Interviewer: The starting design is a nanobody set against a pyridoxamine 5'-phosphate oxidase N-terminal domain-containing protein from Actinomycetes.

The target reads: MSRHGLDWDDPRLDGFWSQRRYATVTTLRRDGRPHTVPVAPVVDRTGRRVLILAAGSSQKVRNVEAAGGEARVTVCEIDGRHWVTVEGRAHVVRDPAVVADAERRYAERFRQPRVNPERVIVVVDVDRLLGTLGER

The nanobody reads: EVQLVESGGGLVQPGGSLRLSCAASGFSTIFTNMAWFRQAPGKEREFVAESRSLGGTNYGASVVGRFTMSRDDSKNTVYLQMNSLRAEDTAVYYCAAGYRPRGRSIFKYWGQGTLVTVSS

Computed backbone of the complex, before any changes:
Amino acid sequence: MSRHGLDWDDPRLDGFWSQRRYATVTTLRRDGRPHTVPVAPVVDRTGRRVLILAAGSSQKVRNVEAAGGEARVTVCEIDGRHWVTVEGRAHVVRDPAVVADAERRYAERFRQPRVNPERVIVVVDVDRLLGTLGER
Amino acid sequence: EVQLVESGGGLVQPGGSLRLSCAASGFSTIFTNMAWFRQAPGKEREFVAESRSLGGTNYGASVVGRFTMSRDDSKNTVYLQMNSLRAEDTAVYYCAAGYRPRGRSIFKYWGQGTLVTVSS
């Protein structure tokens, strides 16, 4: 069903993802109960990935790691009646060089992140985009 | 704005080696799946190698054991080390970049290619 499907080439995504905006991420606990918290996502359009800076001890990180590196997650970003949801599979990256690159990209969309030596990156391989962006 | 520029092609004798490079601009290779393909005259484009971002490397059956793909994300560059070259390796080699929705690799961005000729 493609009622709300979005194409990555939709030009309205440029404007939507260039604005500073929080989203929610939903991960699943081991028992299947959802866990939803706010995040500041960074979108890599060429690789079609979403990057989420997180503390290594956070519940969302524990949920993703417990699923064995292919955790199903959603990331929903809302602006009034406009919204974009990412559906995908996530894993956690702790490599300092990758974390540093993600921090630089975070600073481009948001602001310089606070220093956090326990920071890791939740990397979402995007399977599908959903949303409504209105007409121009 | 995405650009991929291959270099390192040339003439080489059978049994020889070459190293190809692909310099990327307009995006970071850290979070992008990168690949090499080749196309010989009159033939369809053939998969050579894929380096998945933050993941493994896969090779086409015709080159496994002889070719090694690597990446240097700090230089935004990927490489193809080609050893034990054969006449059938003669082709234009293309660098490609893409993503992997639902576990299937898709390559949307392509370089112009670099010619490799293997002949005595």

How does it sit?

Designer: It uses all three binding loops. With each chain numbered sequentially, CDR1 puts F27 against target T46, I30 against a target helix, and F31 between that helix and neighbouring strands. In CDR2, S53 hydrogen-bonds to target R49, and L54 meets a pair of target valines. CDR3 reaches the target's T46 to R48 stretch, along with D9, R89 and D127. These structures are computed, and each outcome comes from comparing predicted interfaces rather than from measurement.

Interviewer: What does F31W do in the first round?

Designer: It outperforms the start in silico and becomes the incumbent, the design that further substitutions build on. Tryptophan keeps the contacts with target D44, L51 and V98 and the backbone hydrogen bond to R49, while exchanging R105 for A102. It also hydrogen-bonds to target D101. Its ring NH, a donor that phenylalanine lacks, plausibly suits this hydrophobic site with an acidic rim.

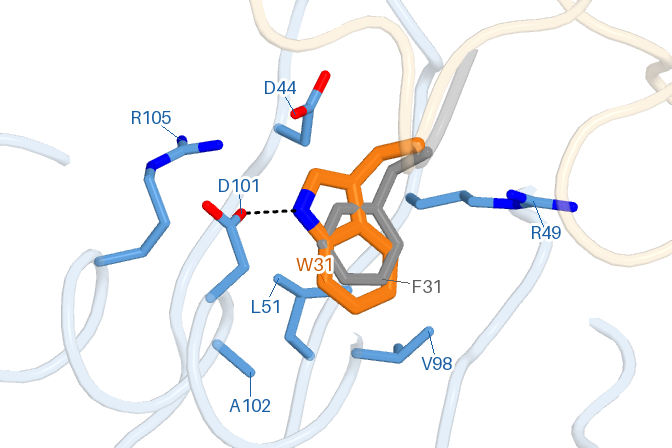
F31W, with the old side chain gray, the new one orange, and target residues including L51, V98 and D101 blue. Dashes in these pictures mark polar contacts in a single prediction; some don't hold up in repeat predictions, and the text doesn't count them.

Interviewer: And next door, I30Y?

Designer: That scores far below the incumbent. Tyrosine lies against target V98 and D101 just as isoleucine does, so the contacts don't explain the drop. The large ring may fit this helix surface awkwardly.

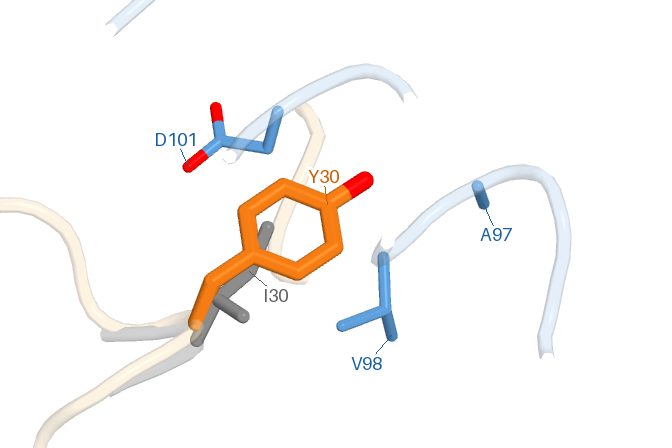
I30Y beside target A97, V98 and D101.

Interviewer: What about a smaller residue there, I30V?

Designer: It also ranks much lower, so isoleucine stays. Valine still meets target D101 but no longer reaches V98. Being one carbon shorter appears to cost it a useful hydrophobic contact.

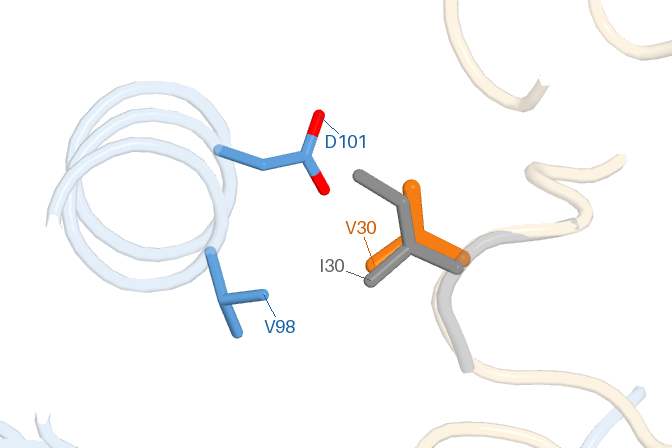
I30V with target V98 and D101.

Interviewer: How does W31Y+K108F fare?

Designer: It underperforms heavily in silico. In the incumbent, W31 sits between the target's helix and strands, while K108 forms a salt bridge with target D9, though near the like-charged R48. The variant cannot be placed reliably, so its contacts are unknown. The smaller ring, the missing charge or both could be responsible.

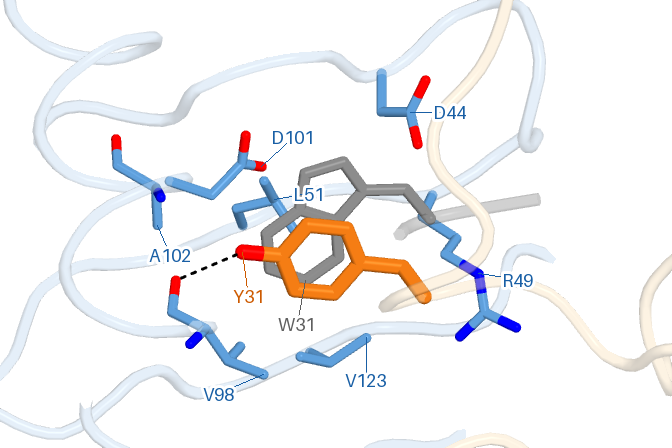
W31Y among target residues including D44, L51, V98 and D101.

Interviewer: What comes of L54I+Y99S?

Designer: The pair ranks far lower. Binder L54 normally touches target V98 and V123, and Y99 rests on target G47 and R48, hydrogen-bonding to the latter. Isoleucine branches closer to the backbone, and serine removes the ring. Either might loosen the fit, but there is no dependable structure of the variant to consult.

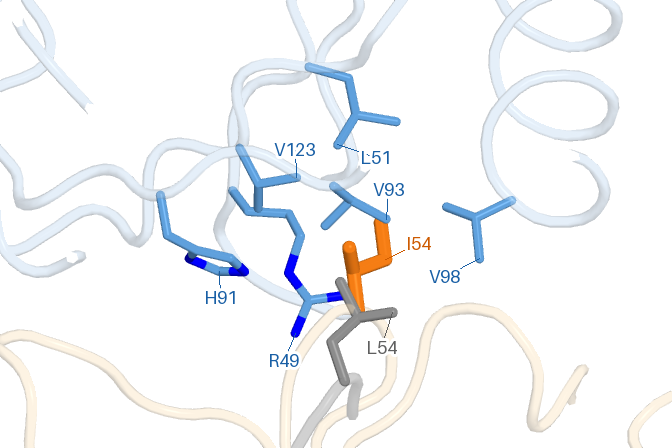
L54I near target residues including H91, V93, V98 and V123.

Interviewer: And Y99P+P101I, both in CDR3?

Designer: It scores below the incumbent. Proline at 99 stays against target G47 and R48 but loses the hydrogen bond. Binder position 101, which only grazes target V126 and D127 as proline, meets R48 as isoleucine. Elsewhere, binder T32 gains contact with target T46, while binder R102 loses both its packing and its backbone bond with target D127. Moving a proline probably reshapes the loop, though the two effects can't be separated.

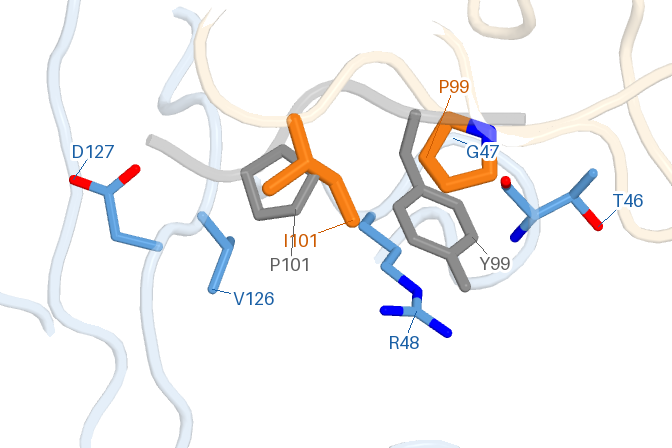
Y99P+P101I with target T46, G47, R48, V126 and D127.

Interviewer: Where does I30E+Y99F land?

Designer: Far below the incumbent, and with no trustworthy placement. Glutamate brings a negative charge to a position facing target V98 and the acidic D101. Phenylalanine lacks the tyrosine hydroxyl, a likely partner for target R48. Both are plausible costs, and neither is tested alone.

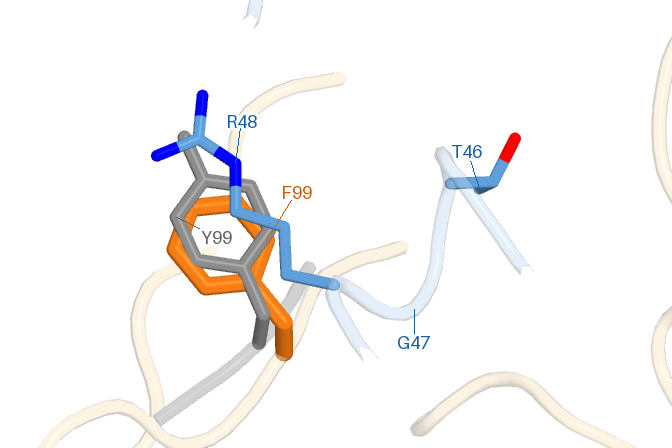
Y99F beside target T46, G47 and R48.

Interviewer: R100K keeps the charge. What happens?

Designer: It ranks much lower. The arginine has a backbone hydrogen bond with target R89, whereas lysine makes no lasting contact. Binder R102 also loses its backbone bond to target D127, although binder T32 picks up target T46. Since backbone bonds disappear, I infer that the arginine helps set the loop's shape in a way that charge alone doesn't.

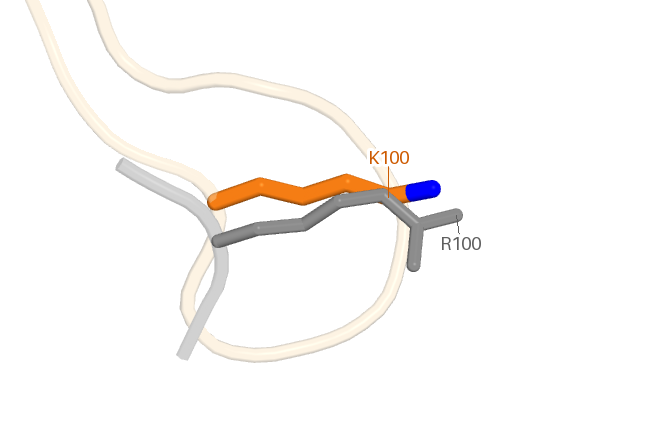
R100K, with no target residue near enough to draw.

Interviewer: How about Y109S?

Designer: It underperforms by a wide margin in silico. Binder Y109 leans on T46 in a target loop, and with serine the prediction settles on no clear arrangement. The ring may cover that loop or brace CDR3, and serine is probably too small for either job.

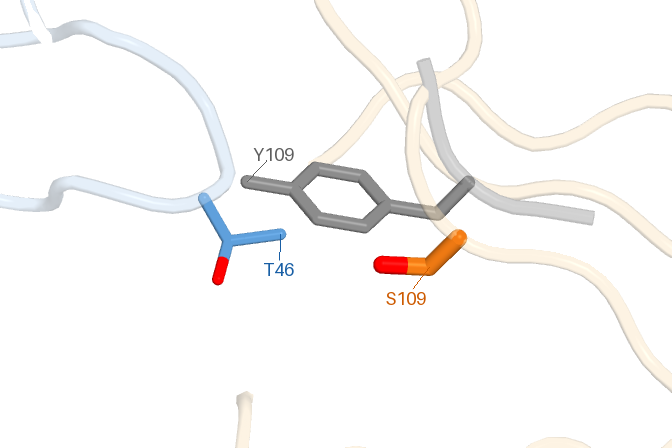
Y109S next to target T46.

Interviewer: Back in CDR1, what does I30L give?

Designer: It ranks higher and joins W31 in the incumbent. Leucine touches the same target residues, V98 and D101, so the visible differences lie elsewhere. Binder T32 now meets target T46 and G47, while binder L54 loses target V123. Leucine has isoleucine's size with different branching, which may let CDR1 settle better while still reaching the helix.

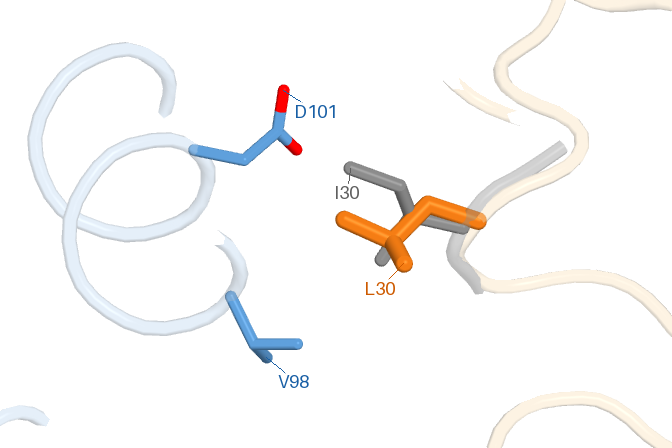
I30L against target V98 and D101.

Interviewer: What is the result for G98N+Y99W?

Designer: It scores far below the new incumbent, and its position on the target is uncertain. Binder G98 only brushes target T46 and G47, with Y99 alongside on G47 and R48. Both substitutions add bulk near that target loop, so crowding is possible, as is losing a backbone shape that glycine allows.

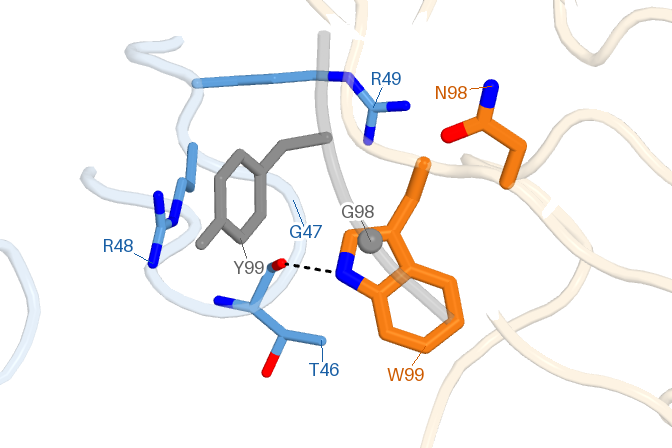
G98N+Y99W with target T46, G47, R48 and R49.

Interviewer: And the round with T32E+L54F?

Designer: That one ranks far lower too. Beforehand, binder T32 lies against target T46 and G47, and binder L54 against target V98. Afterwards, no reliable complex emerges. A long, charged glutamate might be hard to accommodate against the loop, but this round alone can't distinguish that from an effect of the new ring.

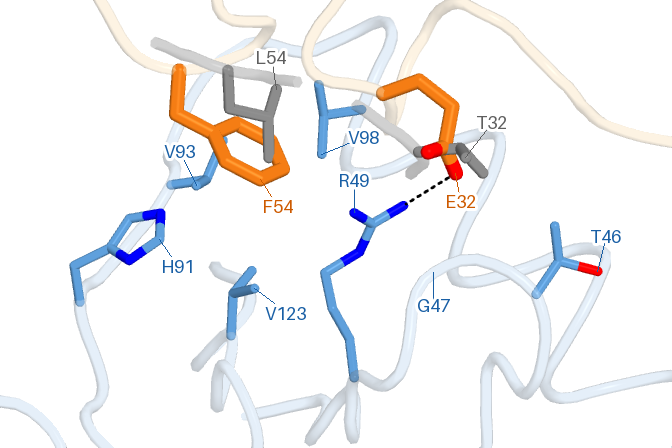
T32E+L54F among target residues including T46, G47, H91 and V98.

Interviewer: What about T32V+L54F?

Designer: It outperforms the incumbent in silico, and both substitutions carry forward. Valine, shaped much like threonine, keeps the contacts with target T46 and G47. Where leucine touches only target V98, phenylalanine also reaches R49, H91, V93 and V123, and binder N33 gains a hydrogen bond to target R49.

The ring seems to fill a largely hydrophobic patch on the strands, though the gain belongs to the pair. This variant differs from the previous one only at binder position 32, so with F54 present, valine is strongly favored over glutamate there.

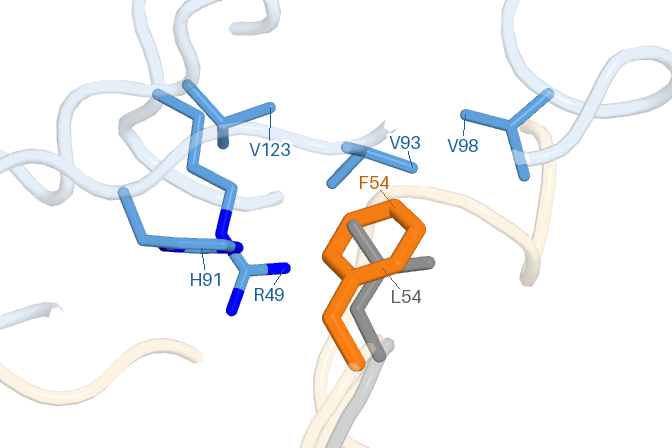
L54F with target R49, H91, V93, V98 and V123.

Interviewer: How does G98Q do by itself?

Designer: It scores far below the incumbent. The glycine makes only glancing contact with target T46 and G47, yet replacing it leaves no credible placement. This position may have no room for a long side chain, or CDR3 may need glycine's backbone freedom. Either reading also fits the earlier variant with asparagine there.

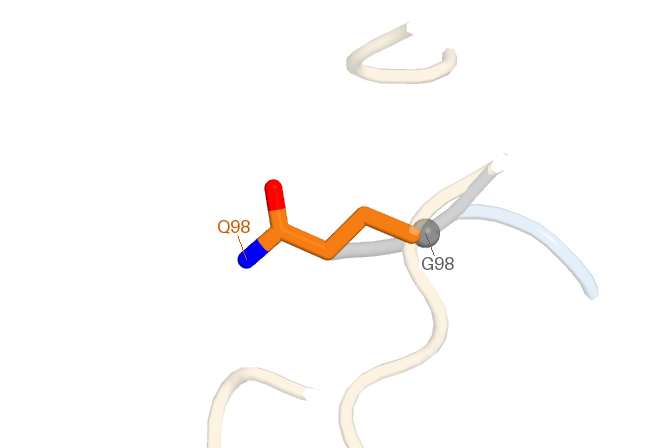
G98Q laid onto the earlier design's pose, with no target residue close enough to show.

Interviewer: What happens with F54S?

Designer: The design ranks much lower. Serine keeps only target H91, giving up R49, V93, V98 and V123. Binder L30 also slips off target V98, and a new contact between binder R102 and target R128 evidently doesn't compensate. This supports the idea that the patch needs a large hydrophobic side chain, which may steady CDR1 as well.

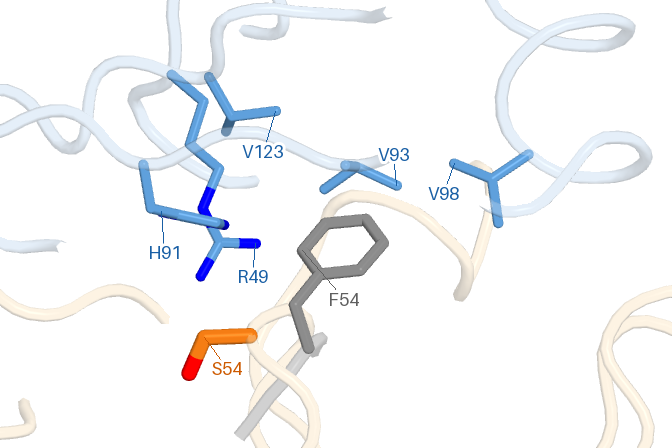
F54S amid target R49, H91, V93, V98 and V123.

Interviewer: And L30A?

Designer: In silico, it underperforms sharply. Leucine covers target V98 and D101, while alanine loses V98 and hardly reaches D101. Taken with valine and tyrosine, this suggests a narrow size window: long enough to reach V98, but without an aromatic ring's bulk.

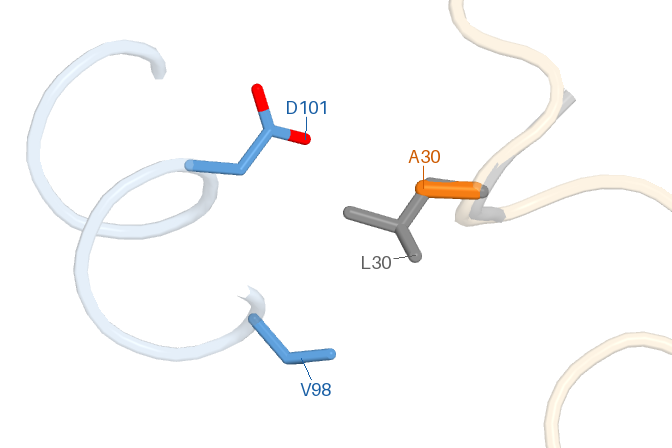
L30A facing target V98 and D101.

Interviewer: What does R102N change?

Designer: It ranks about level with the incumbent, which keeps its arginine. Asparagine preserves both the packing against target D127 and the backbone hydrogen bond to it. That suggests the main chain's position matters more here than a positive charge.

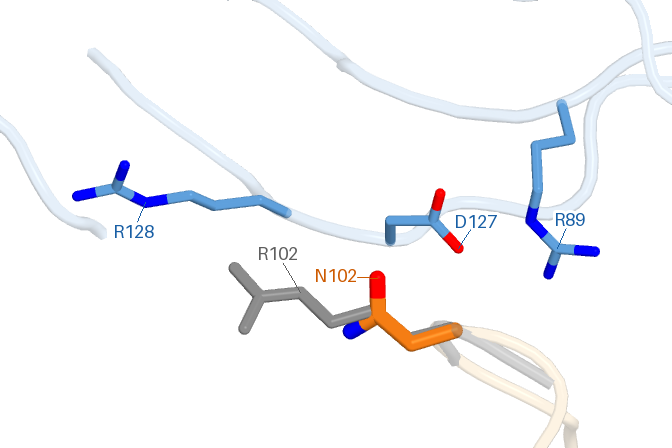
R102N near target R89, D127 and R128.

Interviewer: Which design comes out best overall?

Designer: The one carrying I30L+F31W+T32V+L54F. It scores far above the start and its interface is confidently predicted, though whether it really binds is unknown.

Its sequence is: EVQLVESGGGLVQPGGSLRLSCAASGFSTLWVNMAWFRQAPGKEREFVAESRSFGGTNYGASVVGRFTMSRDDSKNTVYLQMNSLRAEDTAVYYCAAGYRPRGRSIFKYWGQGTLVTVSS

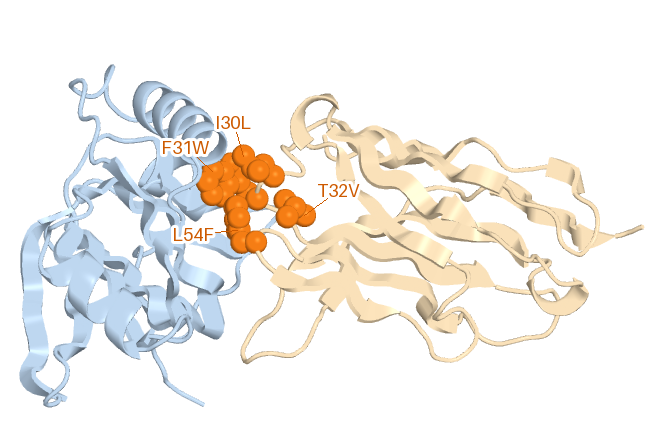
The whole final complex, with the target pale blue, the binder pale orange and the side chains that differ from the start as orange spheres.

Interviewer: So what does this target want from a binder?

Designer: The predictions favor closely fitted hydrophobic side chains around target V98 and the adjoining strands. On the binder, that means leucine at 30, tryptophan at 31 with its hydrogen bond to target D101, and phenylalanine at 54. Binder N33 and S53 add polar partners for target R49.

Around the target's T46 to R48 stretch, they favor a compact, uncharged residue at binder position 32, glycine at 98 and tyrosine at 109. Binder F27, Y99 and K108 also stay in the interface, although the first is never varied and the others change only in pairs. Arginine is preferred to lysine at binder position 100, even though it isn't among the final contacts, while 102 tolerates asparagine.

They disfavor small or aromatic residues at binder position 30, glutamate at 32, serine at 54 or 109, added bulk at 98, and CDR3 changes that break the backbone bond to target D127.